The target here is GldH, a lipoprotein from Flavobacteriaceae that belongs to the machinery these bacteria use to glide over surfaces. The chain shown may be only one domain of it. The binder is a nanobody of 118 residues, and both chains are numbered straight through from their first residue as shown, not by an antibody scheme.

Target sequence: MNNSVWKLEEPVVFEVDIDDINSQQNLFLNVRTDSDYPYRNLYIISKMILPNGAVLKDTLEYEMADAFGNWLGDGLTDVKDNKLYYLEKYKFPRKGTYTFEFYQAMRKRGEIDGIQELKGVTDVGLRIEKIQD

Starting nanobody: QVQLQESGGGLVQAGGSLRLSCAGSGRSLSTYDIAWFRQAPGKEREFVSSIYVGAGKTVYRDSVKGRFTIARDNAANAVYLQMNSLKPEDTAVYYCAADYIFEDTVYWGQGTQVTVSS

As for how the starting design sits, the honest answer is that nobody can say. The model gives no placement on GldH that deserves trust, so there are no starting contacts to reason from. What can be said is where residues lie in the nanobody itself: T31 and D33 are in CDR1, the stretch from Y52 to V59 is in CDR2, and D99 to T105 belong to CDR3.

Everything below, structures and binding effects alike, comes from computation; none of it has been measured at the bench. Each mutant is compared with the parent sequence, meaning the best design up to that point, and a replacement is kept only if it is predicted to beat that parent.

## Mutant 1: K57→S

K57 sits in CDR2 of the nanobody. The replacement swaps a long, positively charged side chain for a short, neutral, polar one. With no reliable pose for the parent sequence, what K57 touches is unknown.

Taken alone, the K57→S variant may well bind the target less tightly than the parent sequence, by a plain margin in the prediction. K57 therefore stays. The mutant has no trustworthy pose either, so the contacts explain nothing. Losing the positive charge or the length of lysine could matter, but that is a guess from chemistry alone.

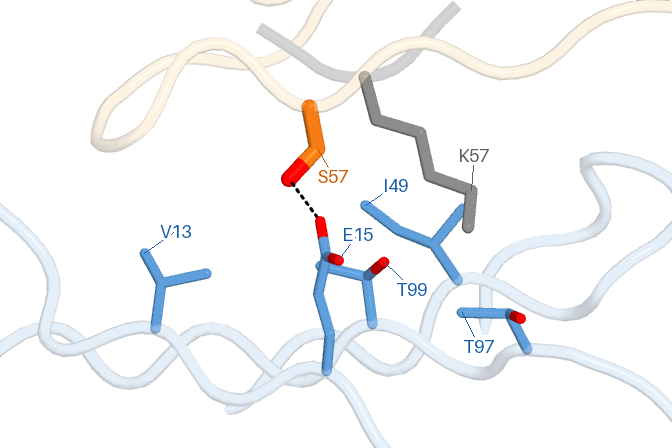
K57→S in close-up, with the old side chain in gray, the new one in orange and target residues V13, E15, I49, T97 and T99 in blue. These views use one predicted model apiece and draw its polar contacts as dashes; a bond that most other predictions lack is treated as absent in the text.

## Mutant 2: D33→A

D33 is in CDR1 of the nanobody. Alanine removes its negative charge and leaves only a small nonpolar stub. The parent sequence is still the starting design, so the partners of D33 are also unknown.

D33→A is predicted to weaken binding, again plainly, and the aspartate is retained. No dependable pose appears for the mutant. The lost charge is the obvious suspect, though no contact is available to confirm it.

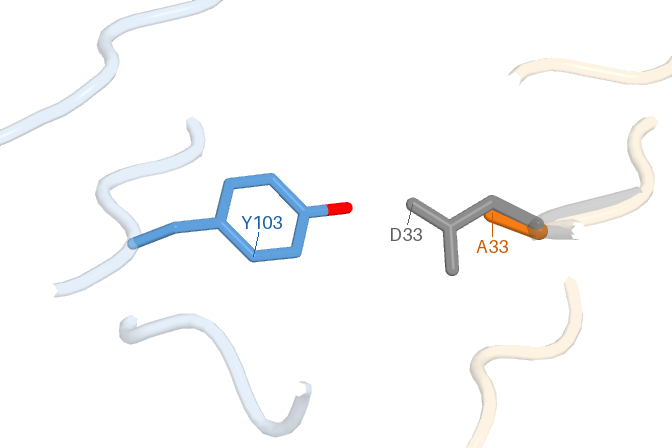
D33→A in close-up, with the old binder laid onto the new pose and target residue Y103 drawn.

## Mutant 3: D104→G

D104 lies toward the end of CDR3. Glycine takes away the whole side chain, charge included. As before, there is no reliable contact to list for the old residue.

The D104→G variant is set against the parent sequence, and its predicted binding to the target is found to be about the same. A tie is not a gain, so D104 remains. The mutant's pose is no clearer than its parent's. The simplest inference is that this acidic side chain contributes little, but the model shows nothing that would settle it.

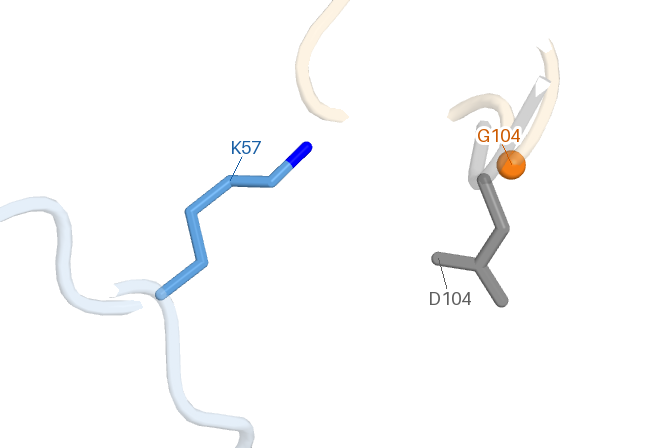
D104→G in close-up, with target residue K57 drawn.

## Mutant 4: A55→S

A55 is in CDR2, two positions before K57. Serine is nearly as small as alanine but carries a hydroxyl, so the replacement adds polarity with very little bulk. What A55 touches in the parent sequence can't be read.

Binding was evaluated computationally for A55→S, which is predicted to help binding by a large margin. The replacement is carried forward, and S55 is now part of the parent sequence.

This mutant also comes with a pose the model is confident in. S55 packs against V13 and E101 of the target, both on strands, and hydrogen-bonds to E101 through its side chain and also through its backbone. A small polar group next to an acidic residue is a sensible match, and alanine has no side-chain hydroxyl to offer. That probably accounts for part of the gain, though without a parent pose there is no before-and-after comparison.

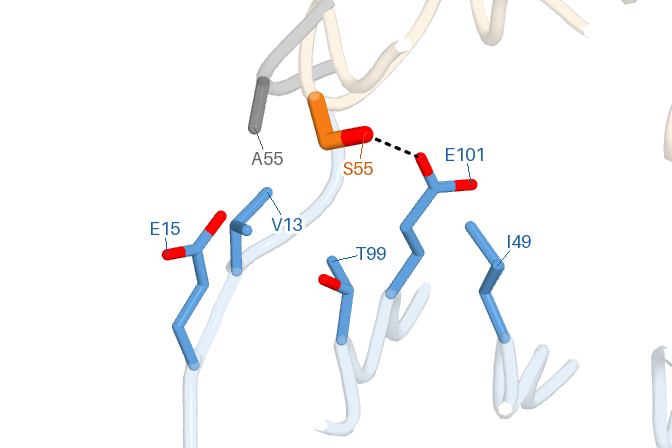
A55→S in close-up, with target residues V13, E15, I49, T99 and E101 drawn.

## Mutant 5: F102→Y

F102 is in CDR3. In the parent sequence its ring packs against L8, I45, Y103 and A105 of the target, a mostly nonpolar patch. Tyrosine keeps the aromatic ring and adds a hydroxyl.

Taken alone, the F102→Y variant may well bind the target more tightly than the parent sequence, with a plain predicted gain. Y102 is carried forward.

The packing on all four residues survives, and contact with the target's E9 is added. The new side chain also hydrogen-bonds to the backbone of E9 and Q104. The likely reason is that the ring still suits the greasy patch while the hydroxyl satisfies polar backbone groups at its edge.

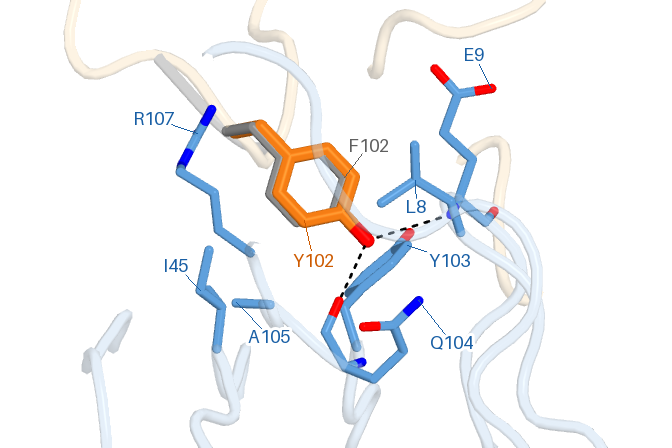
F102→Y in close-up, with target residues L8, E9, I45, Y103, Q104, A105 and R107 drawn.

## Mutant 6: T58→I

T58 follows K57 in CDR2. It has no lasting contact with the target in the parent sequence. Isoleucine trades its hydroxyl for a larger, fully nonpolar side chain.

T58→I is predicted to improve binding, by a plain margin, and I58 joins the parent sequence.

The new residue has no steady contact with GldH either. The one listed change is next door, where the binder's K57 now packs against I49 of the target. An indirect effect through that neighbor is possible, but the contacts don't really explain the gain.

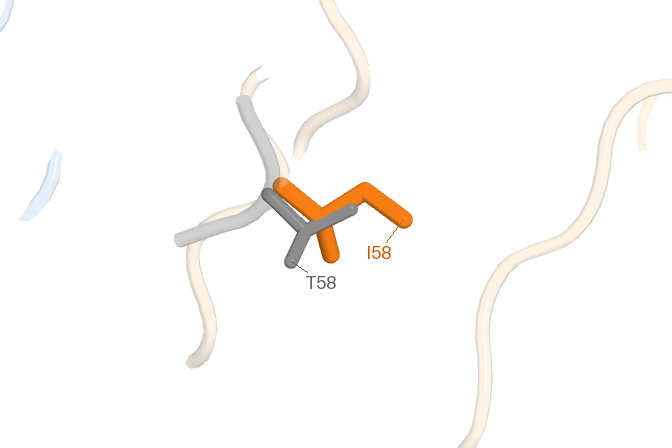
T58→I in close-up; no target residue is near enough to be drawn.

## Mutant 7: G54→W

G54 sits in CDR2 right beside S55. Having no side chain, it makes only glancing contact with P11, V13, E101 and Y103 of the target. Tryptophan is the largest replacement possible here.

The G54→W variant is set against the parent sequence, and its predicted binding to the target is found to be far inferior. The glycine stays.

W54 does find partners: it packs on E9, E10 and P11 and hydrogen-bonds to the backbone of E9. Meanwhile, T31 of the binder loses its packing on E9. So the added contacts don't pay for themselves in the prediction, perhaps because so much bulk disturbs a closely fitted spot.

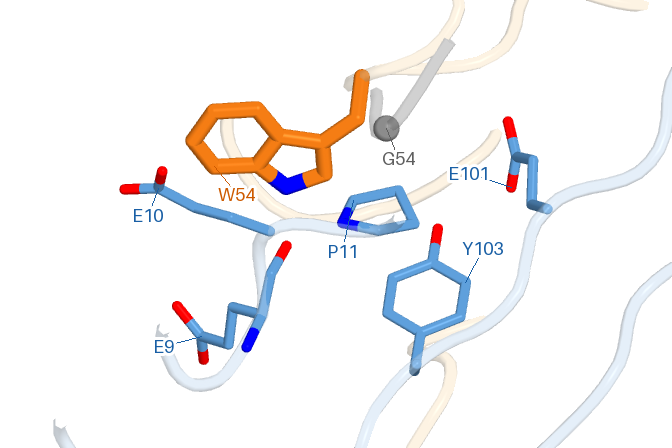
G54→W in close-up, with target residues E9, E10, P11, E101 and Y103 drawn.

## Mutant 8: I101→M

I101 is in CDR3, next to Y102. It packs on the target's I45, K47, K57 and Y103, and its backbone hydrogen-bonds to the target's K57. Methionine is also nonpolar and of similar size, but its chain is unbranched and more flexible.

Binding was evaluated in silico for I101→M, which is predicted to hurt binding badly. I101 is kept.

The backbone hydrogen bond to K57 remains, as does packing on Y103, but packing on I45, K47 and K57 is gone. Since polarity barely changes, the shape of the side chain seems the likelier issue.

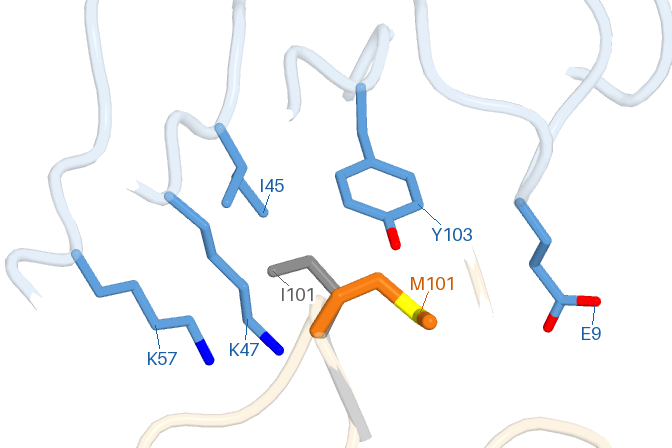
I101→M in close-up, with target residues E9, I45, K47, K57 and Y103 drawn.

## Mutant 9: Y102→W

This mutant returns to the position changed in mutant 5. Y102 packs on L8, E9, I45, Y103 and A105 of the target, and its side chain hydrogen-bonds to the backbone of E9 and Q104. Tryptophan is still aromatic, but it is larger and has no hydroxyl.

Taken alone, the Y102→W variant may well bind the target less tightly than the parent sequence, with a plain predicted loss. Y102 stays.

W102 still packs on L8, I45, Y103 and A105, but its contact with E9 and both hydrogen bonds disappear. Around it, T31 and Y100 of the binder also lose their contacts with E9, while the binder's K57 gains a salt bridge with E15. Together with F102→Y, this suggests that an aromatic ring alone is not enough here and that tyrosine's hydroxyl matters.

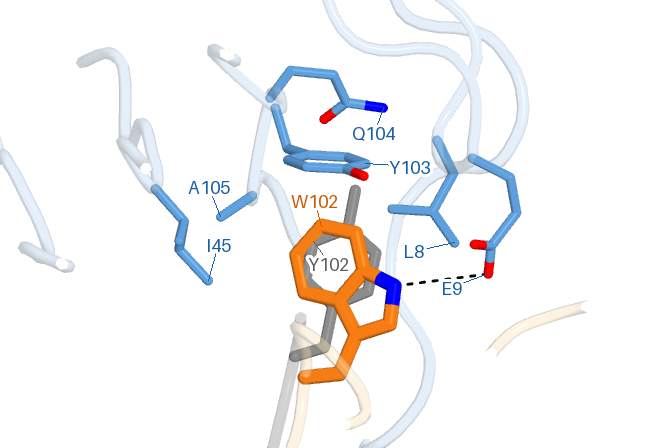
Y102→W in close-up, with target residues L8, E9, I45, Y103, Q104 and A105 drawn.

## Mutant 10: G54→L

Back to G54, with its light contacts to P11, V13, E101 and Y103. Leucine is smaller than tryptophan and nonpolar, but still much bulkier than glycine.

G54→L is predicted to weaken binding severely, so the glycine remains. The model no longer settles on a believable pose, which leaves no new contacts to examine. As with tryptophan, the likely problem is a sizable side chain where the parent sequence has none.

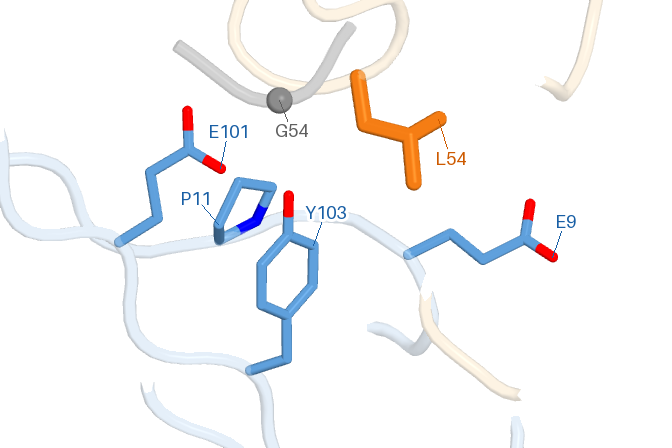
G54→L in close-up, with target residues E9, P11, E101 and Y103 drawn.

## Mutant 11: T105→V

T105 is at the far end of CDR3 and has no steady contact with the target. Valine has nearly the same size and shape but loses the hydroxyl.

The T105→V variant is set against the parent sequence, and its predicted binding to the target is found to be indistinguishable. T105 is retained. V105 has no steady target contact either, which fits a position where this small change in polarity goes unnoticed.

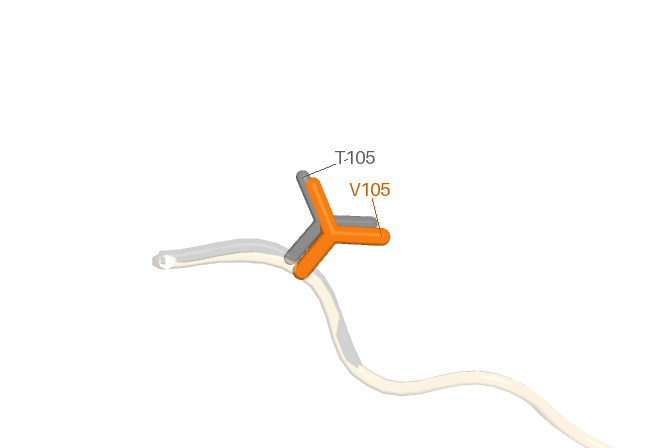
T105→V in close-up; no target residue is near enough to be drawn.

## Mutant 12: Y52→F

Y52, at the start of CDR2, packs on K47, I49 and V55 of the target's strands. Phenylalanine keeps the ring and drops the hydroxyl.

Binding was evaluated by computation for Y52→F, which is predicted to neither help nor hurt. The parent sequence is unchanged.

F52 packs on the same three residues, although I101 of the binder loses its packing on K47. The hydroxyl of Y52 has no listed bond to the target, so its removal would be expected to cost little.

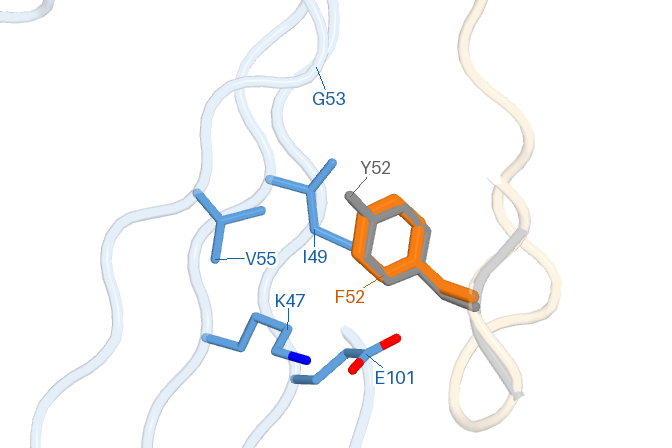
Y52→F in close-up, with target residues K47, I49, G53, V55 and E101 drawn.

## Mutant 13: Y100→S

Y100 is in CDR3. It packs on the target's E9 and hydrogen-bonds to it. Serine keeps a hydroxyl but loses the ring and most of the reach.

Taken alone, the Y100→S variant may well bind the target far less tightly than the parent sequence. Y100 stays.

S100 only grazes the target's K57. Elsewhere in the binder, T31 loses its packing on E9 and F47 loses its packing on G53, while D33 is no longer close to the like-charged E101. Y52 gains a hydrogen bond to the backbone of G53, and V59 packs on N52. The small side chain probably can't replace what tyrosine does at E9.

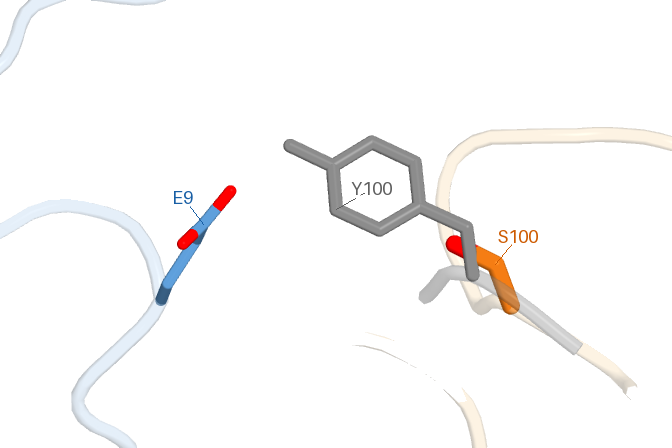
Y100→S in close-up, with target residue E9 drawn.

## Mutant 14: Y52→S

Y52 again, with its packing on K47, I49 and V55. Serine removes the aromatic ring altogether, a much harsher change than phenylalanine.

Y52→S is predicted to have no real effect on binding. It is not carried forward.

All three packing contacts vanish, and the binder's D99 loses its salt bridge with K47. In return, S52 hydrogen-bonds to E101. That new polar contact may offset some of the loss, but the contacts alone would not have forecast a tie.

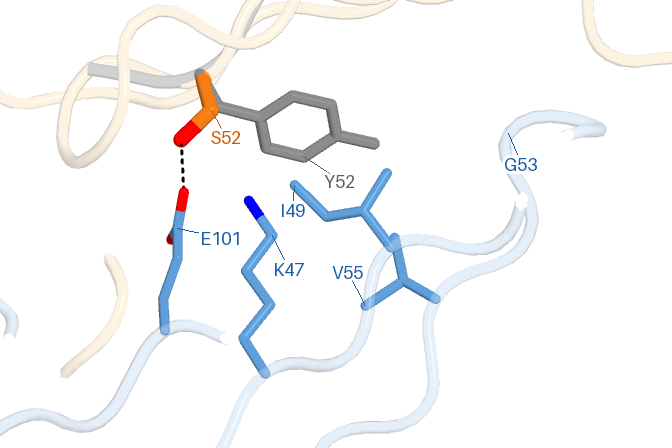
Y52→S in close-up, with target residues K47, I49, G53, V55 and E101 drawn.

## Mutant 15: D33→Y

D33 now has readable contacts: a salt bridge with K47 of the target and an uneasy closeness to E101, which is also negative. Tyrosine removes the charge and adds a large aromatic ring.

The D33→Y variant is set against the parent sequence, and its predicted binding to the target is found to be far inferior. D33 is kept. No convincing pose is left to inspect. Losing the negative charge that pairs with K47 is a likely factor, and it agrees with the D33→A result; the added bulk may also contribute.

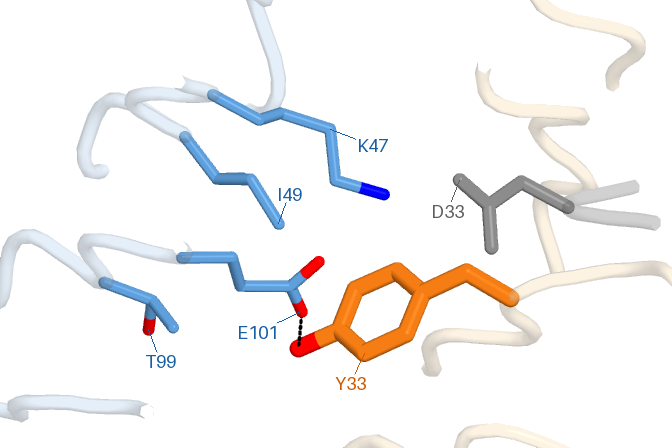
D33→Y in close-up, with target residues K47, I49, T99 and E101 drawn.

## Mutant 16: E103→D

E103 in CDR3 hydrogen-bonds to the target's K57 through its backbone. Aspartate has the same charge on a shorter side chain.

Binding was evaluated in the model for E103→D, which is predicted to neither help nor hurt. E103 stays. D103 makes the same backbone hydrogen bond to K57, and with the charge also preserved, a tie is unsurprising.

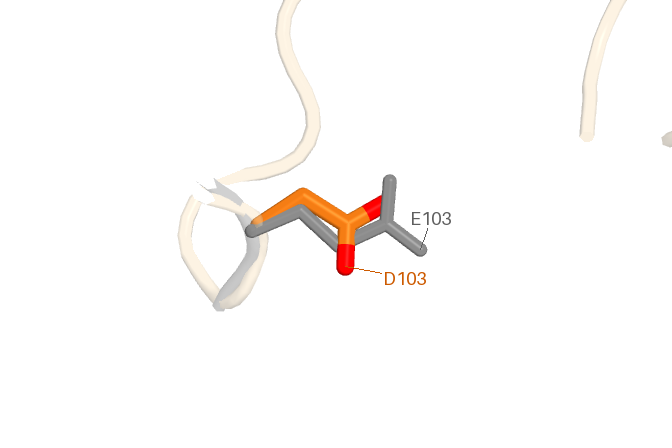
E103→D in close-up; no target residue is near enough to be drawn.

## Mutant 17: Y100→G

Y100 is tested again, with its packing and hydrogen bond at E9. Glycine leaves no side chain at all.

Taken alone, the Y100→G variant may well bind the target far less tightly than the parent sequence. Y100 remains.

G100 hydrogen-bonds to the target's K57 through its backbone, and Y52 gains a hydrogen bond to the backbone of G53. Against that, Y52 stops packing on K47, and the binder's K57 stops packing on I49. As with serine, the lost tyrosine contacts at E9 are the likely main cost.

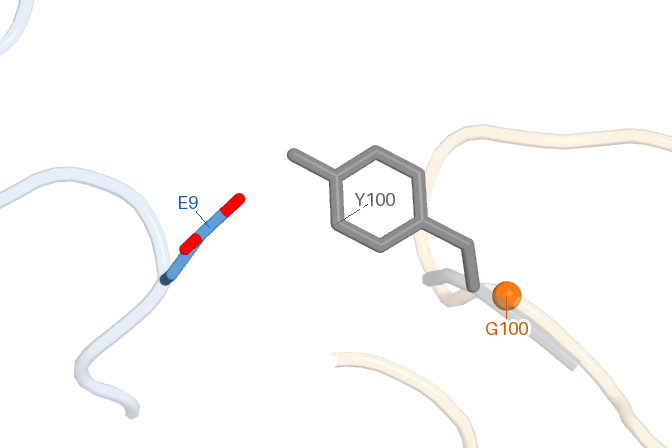
Y100→G in close-up, with target residue E9 drawn.

## Where the design ends up

The best design is the parent sequence left standing after mutant 17. It differs from the start by A55→S, F102→Y and T58→I, and it is predicted to bind far better than the starting nanobody.

Final nanobody: QVQLQESGGGLVQAGGSLRLSCAGSGRSLSTYDIAWFRQAPGKEREFVSSIYVGSGKIVYRDSVKGRFTIARDNAANAVYLQMNSLKPEDTAVYYCAADYIYEDTVYWGQGTQVTVSS

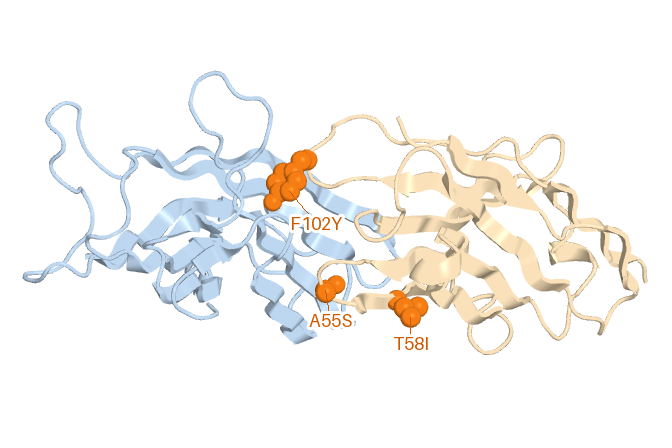
The whole final complex, with the target in pale blue, the binder in pale orange and the side chains that differ from the start as orange spheres.

## What this target wants from a binder

The predictions favor a binder that meets GldH with CDR3 and CDR2, with help from CDR1. Position 102 wants tyrosine: its ring covers the patch around L8, I45, Y103 and A105, and its hydroxyl reaches backbone groups that phenylalanine and tryptophan leave unused. Position 100 also favors tyrosine, at E9, since serine and glycine both fare far worse. Position 101 favors isoleucine over methionine, even though both are nonpolar.

Charge matters around K47. An aspartate at 33 pairs with it, and both neutral replacements are predicted to lose ground, although alanine was tested before any pose was available. D99 pairs with K47 and K57 of the target in the final model, but it was never varied.

In CDR2, position 55 favors a small polar residue beside E101, and position 54 favors glycine: avoid large side chains there, even ones that make new contacts. Lysine at 57 is preferred to serine, though that comparison also predates a usable pose. Isoleucine at 58 is favored for reasons the contacts leave open.

Other positions look forgiving. Y52 tolerates phenylalanine and serine, and the single changes tried at 103, 104 and 105 make little predicted difference. The broader lesson is that counting contacts is not enough: tryptophan at 54 gains several and still falls far behind, while serine at 52 loses its packing and holds level.